# Refining a minibinder against a Rhizobium histidine kinase

A tyrosine stands out from the helical target surface, offering a ring for nonpolar contact and a hydroxyl for hydrogen bonding. It belongs to a histidine kinase from Rhizobium, and the sequence shown may be a single domain.

Target sequence: MGMMKADIDIANISEERGKQLAALARLVTYAREVAEELGVDDARDKLDIALSTLVHELNVTMLSVRRL

Starting minibinder, 88 residues: SMVRAILRHLSGIYEDLKEAGGNVSPSLLRIYKAAMTVILENAKTVMPDDEEIQSAADSLLETIKTSDDSLEIKDSLEEFLKVIVKRV

All structures and binding effects here are computed, and none has been tested experimentally. Each candidate makes one replacement in the incumbent, the best design so far. At the start, the binder's first two helices meet around that tyrosine, target Y30.

## 1. Candidate I39F

The predicted affinity with I39F is compromised. Binder I39, in helix 2, rests against target Y30, but the phenylalanine variant has no reliable bound model. A rigid ring may fit poorly beside the tyrosine.

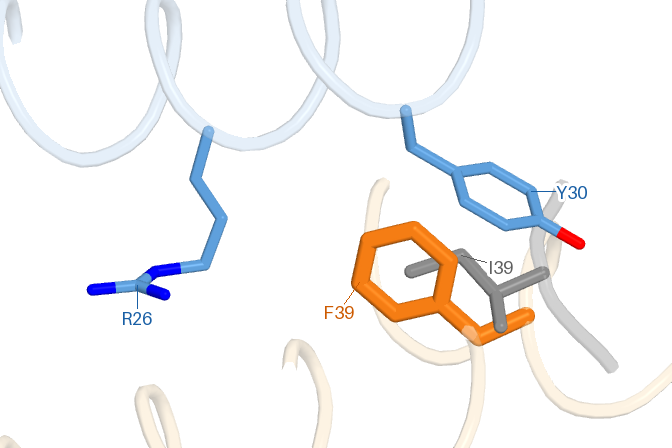
I39F near target R26 and Y30, with the old side chain gray, the new one orange and target residues blue. Only one of the repeated predictions is pictured each time, with dashes for its possible hydrogen bonds; a bond that most other predictions lack is treated as absent in the text.

## 2. Candidate L28M

With the incumbent as the baseline, L28M lowers predicted affinity. Binder L28, early in helix 2, lies against target K19 and Q20. Methionine cannot be placed with confidence, so a preference for leucine's shape is only an inference.

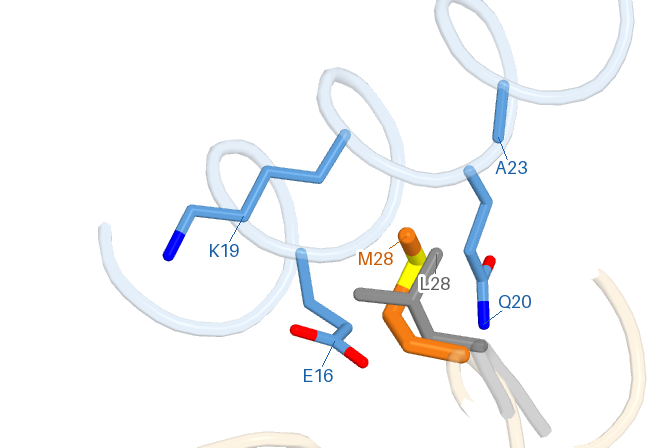
L28M with target E16, K19, Q20 and A23.

## 3. Candidate R8F

Were the binder to take on R8F, the expected result would be weaker binding. Binder R8, in helix 1, forms a salt bridge with target E33. The variant's geometry is uncertain, but phenylalanine has no charge to pair with glutamate, a plausible cause.

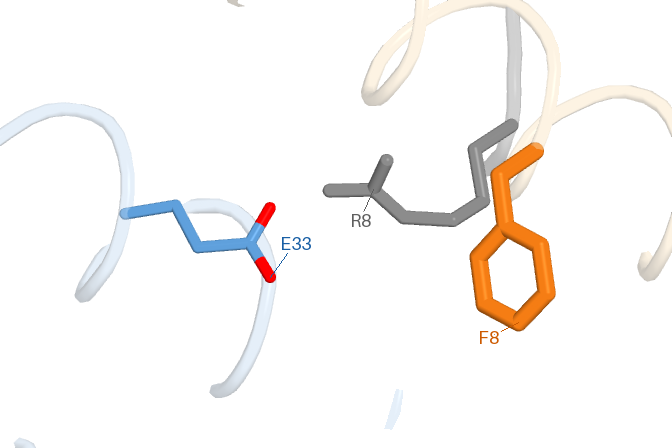
R8F beside target E33.

## 4. Candidate I31Y

The binder bearing I31Y is predicted to stick to the target worse than the incumbent. On helix 2, I31 nestles among target Q20, A23 and L24. Tyrosine may be too bulky there, though no dependable model shows where it goes.

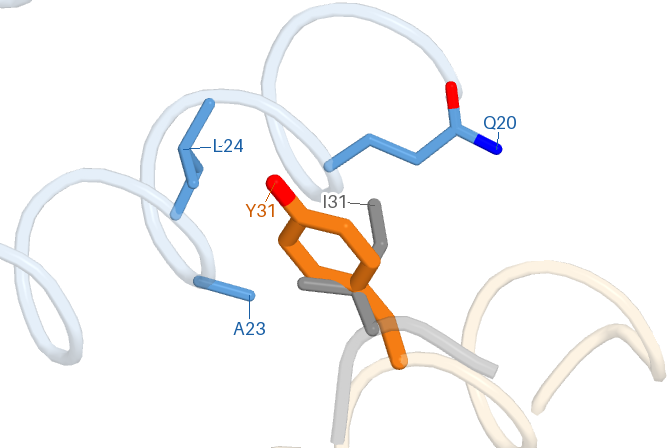
I31Y with target Q20, A23 and L24.

## 5. Candidate L28I

Computed affinity for L28I is severely compromised. Leucine's contacts with target K19 and Q20 give way to an uncertain arrangement. Isoleucine is the same size but branches nearer the backbone, which suggests that shape matters here.

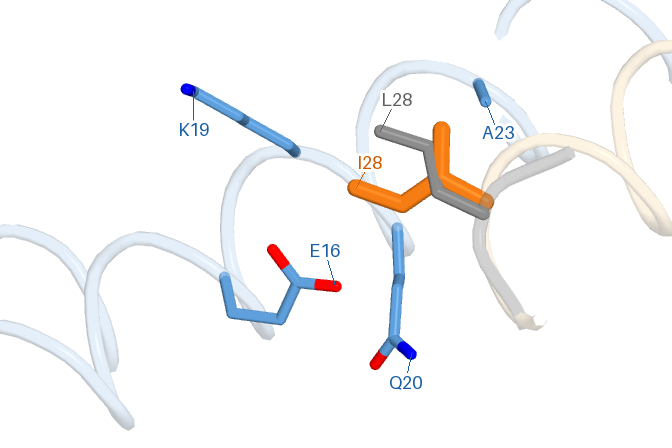
L28I with target E16, K19, Q20 and A23.

## 6. Candidate G12A

Relative to the incumbent, G12A keeps predicted affinity near baseline. Binder G12, in helix 1, only grazes target R26, whereas alanine's methyl group settles against it. The contact brings no clear benefit, so the starting design remains the incumbent.

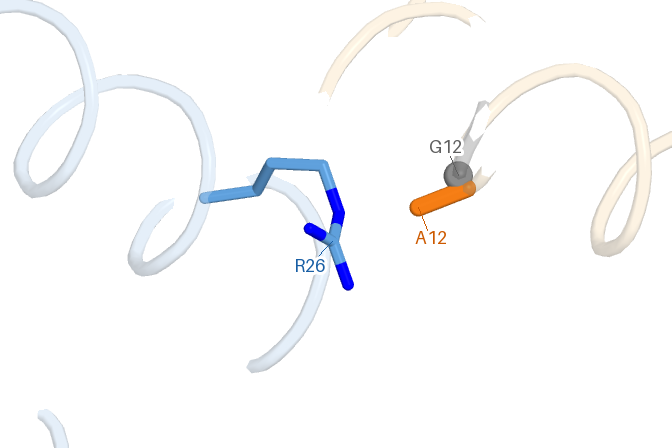
G12A beside target R26.

## 7. Candidate A35G

Were the binder to adopt A35G, binding would be expected to improve. Binder A35, in helix 2, sits against target L27, which glycine hardly reaches. Binder I6 also loses its contact with target Y30, and binder V38 eases away from target L27 and Y30.

These losses do not explain the gain, and glycine usually makes a helix less stable. A35G is carried forward in the new incumbent.

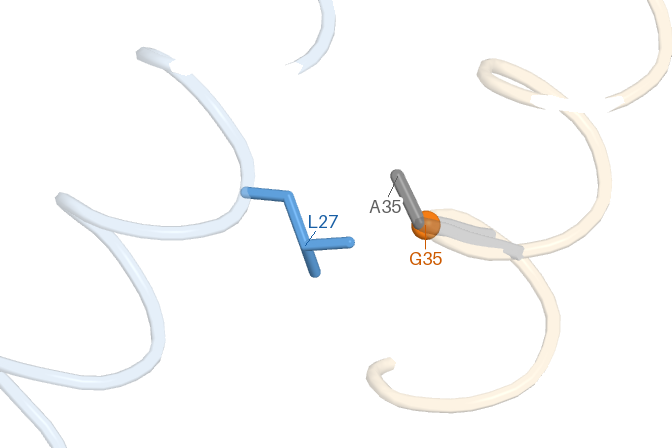
A35G beside target L27.

## 8. Candidate V38I

In the model, the binder bearing V38I sticks about as well as the incumbent. On helix 2, V38 now only brushes target L27 and Y30. The longer isoleucine restores contact with L27 to no evident advantage, so valine stays.

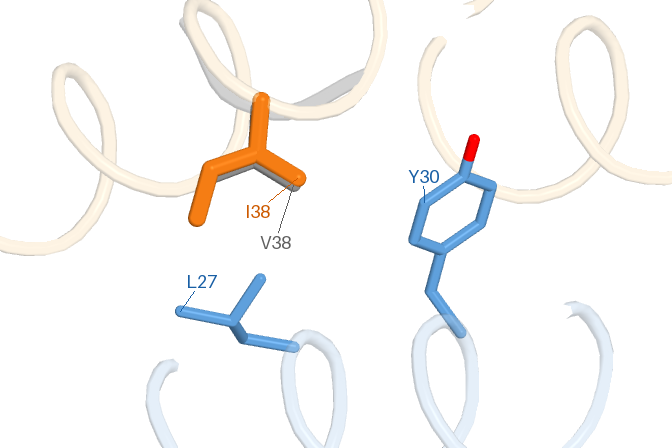
V38I with target L27 and Y30.

## 9. Candidate S27K

Predicted affinity for S27K is essentially unaltered. Binder S27, in helix 2, scarcely meets target Q20, while lysine lies against it. Binder M2 also gains contact with target L38, but the replacement is not kept.

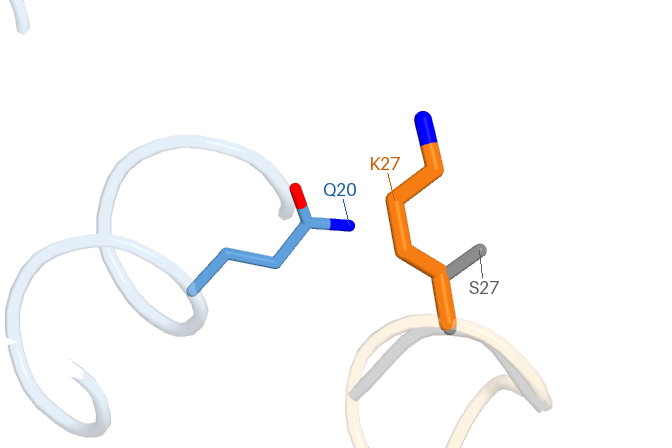
S27K beside target Q20.

## 10. Candidate A5V

Taking the incumbent as the baseline, A5V raises computed affinity. Binder A5, in helix 1, makes only glancing contact with target Y30 and E33. Valine presses against both and reaches target E37, while binder M2 picks up target L38.

The added methyl groups probably fill space between the tyrosine ring and the glutamates' hydrocarbon stems. A5V joins A35G in the incumbent.

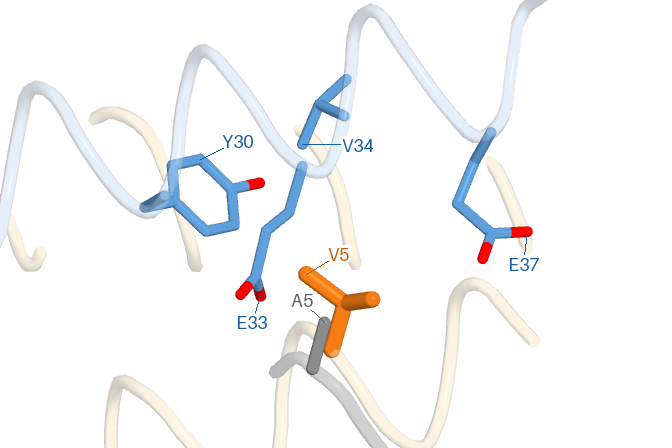
A5V with target Y30, E33, V34 and E37.

## 11. Candidate L7H

Were the binder to take on L7H, predicted binding would hardly change. Neither side chain at this helix 1 position keeps consistent contact with the target, which likely explains the indifference. Leucine stays.

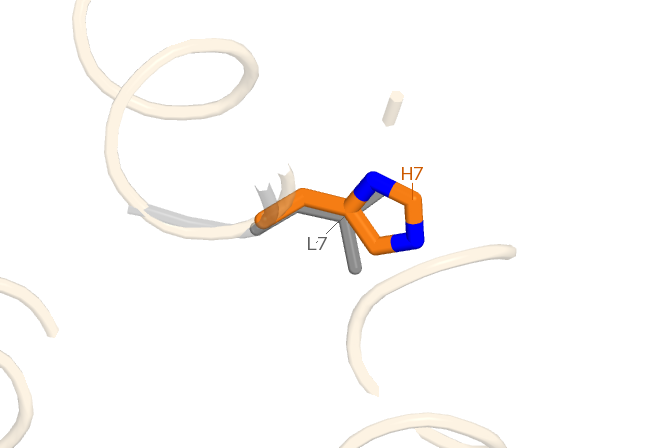
L7H, with no target residue near enough to be drawn.

## 12. Candidate M2Q

The binder bearing M2Q is expected to stick far worse than the incumbent. At the start of helix 1, M2 spans target V34, E37 and L38, of which glutamine keeps only E37. Binder V5 loses target E37, although binder V38 regains target Y30.

Glutamine is about as long as methionine, so its polar amide is the likely problem: it is a poor partner for nonpolar valine and leucine.

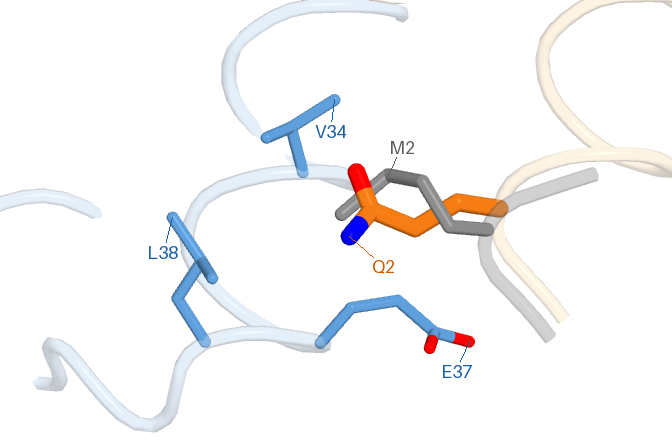
M2Q with target V34, E37 and L38.

## 13. Candidate I39M

Modeled affinity for I39M is improved. Both side chains lean on target Y30, so the contact partner alone does not explain the difference. Unbranched, flexible methionine may follow the ring more closely, and sulfur often interacts favorably with aromatic groups. The incumbent now carries I39M alongside A5V and A35G.

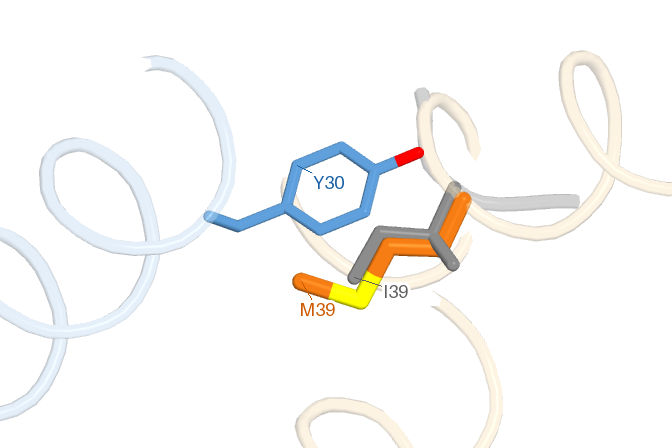
I39M beside target Y30.

## 14. Candidate L28Y

Against the incumbent, L28Y sharply lowers predicted affinity. Binder L28 touches target K19 and Q20, whereas tyrosine keeps K19 but trades Q20 for A23. Together with the methionine and isoleucine results, this suggests a niche closely matched to leucine.

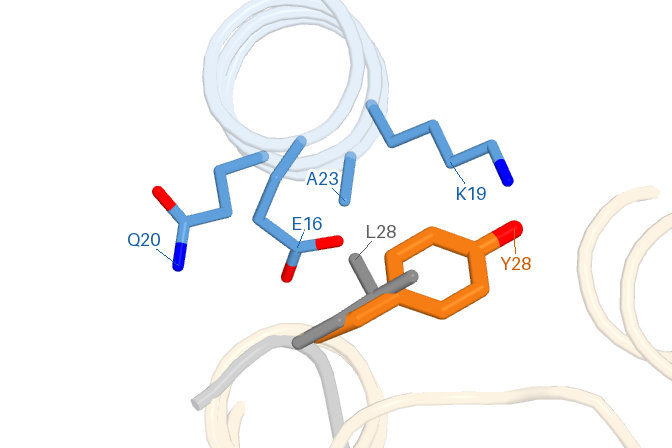
L28Y with target E16, K19, Q20 and A23.

## 15. Candidate I13V

Were the binder to adopt I13V, the computed result would be about the same binding. Binder I13, in helix 1, rests on target R26, which the shorter valine only skims. That contact seems to contribute little, and isoleucine stays.

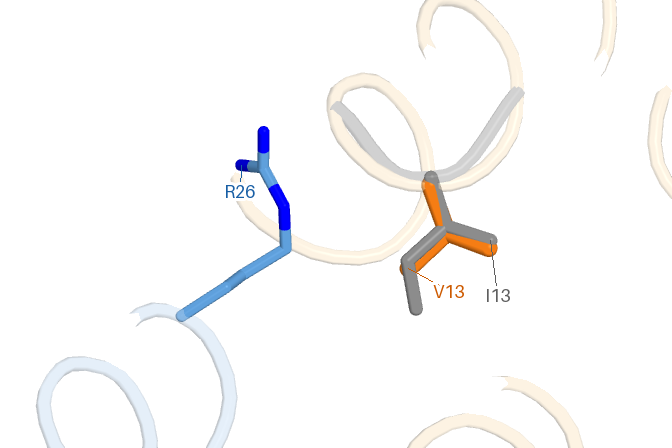
I13V beside target R26.

## 16. Candidate M39L

The binder bearing M39L is predicted to hold the target far more weakly than the incumbent. Leucine still meets target Y30, but other contacts shift. Binder I6 regains target Y30, and binder V38 regains target L27 and Y30. Meanwhile, binder M2, V5 and H9 lose their packing against target L38, E37 and E33, respectively.

A branched side chain may seat the binder differently, at the expense of useful helix 1 contacts. Methionine stays.

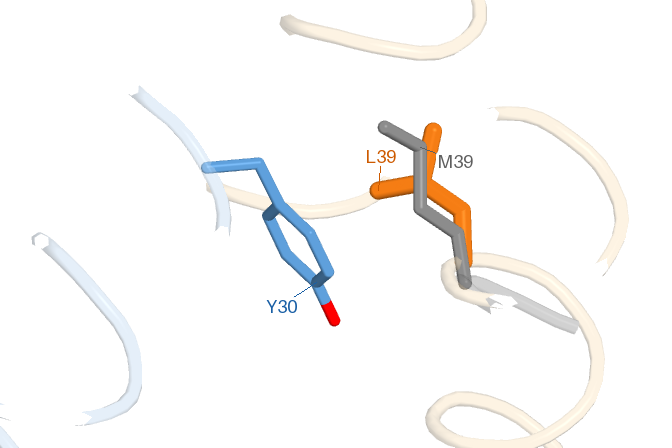
M39L beside target Y30.

## 17. Candidate G12W

Predicted affinity for G12W is compromised. Despite its size, tryptophan makes only marginal contact with target R26, as glycine does, and binder I13 loses its contact with that arginine. Since alanine is tolerated, the large ring probably disturbs its neighbors. Glycine stays.

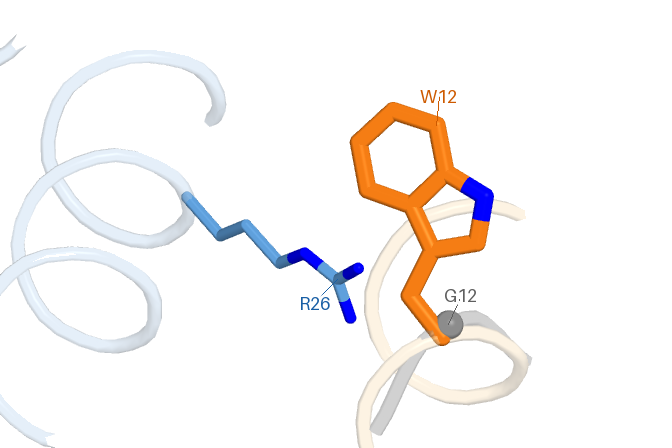
G12W beside target R26.

## The final design

The best design carries A5V, A35G and I39M, and its predicted binding is far better than that of the start.

Final sequence: SMVRVILRHLSGIYEDLKEAGGNVSPSLLRIYKAGMTVMLENAKTVMPDDEEIQSAADSLLETIKTSDDSLEIKDSLEEFLKVIVKRV

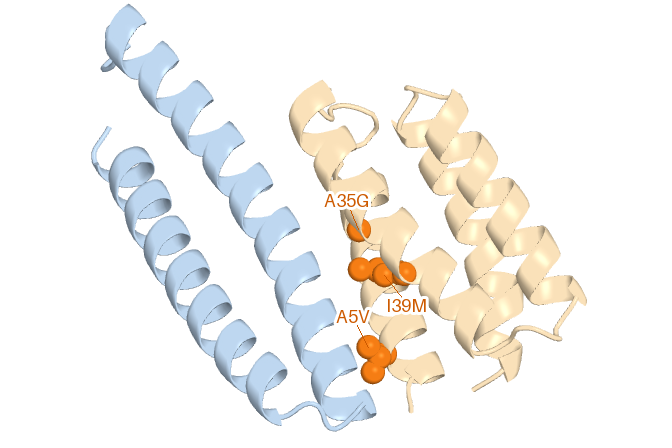
The final complex, with the target pale blue, the binder pale orange and the side chains that differ from the start as orange spheres.

## What this target wants from a binder

The predictions favor a well-fitted surround for target Y30. In the confidently modeled final interface, binder V5, H9 and M39 lie against it, and binder N42 hydrogen bonds to it. Binder position 39 prefers flexible methionine to the branched or aromatic alternatives tried, and position 5 prefers valine to alanine. Position 35 favors glycine over alanine, for reasons the contacts leave open.

Toward the ends of the site, the models favor nonpolar side chains: methionine at binder position 2 against target V34 and L38, leucine at 28 against target K19 and Q20, and isoleucine at 31 against target Q20 and A23.

They also favor keeping binder R8 paired with target E33. The final model includes further polar links, from binder H9, D16 and S25 to target E33, R26 and E16, respectively, though no candidate tests them.

The predictions argue against a polar amide at binder position 2, against the aromatic replacements tried at 8, 12, 28, 31 and 39, and against even conservative departures from L28 or M39. Added contact at 12, 27 or 38 brings no clear predicted gain, so the fit of a side chain appears to matter more than how much of the target it touches.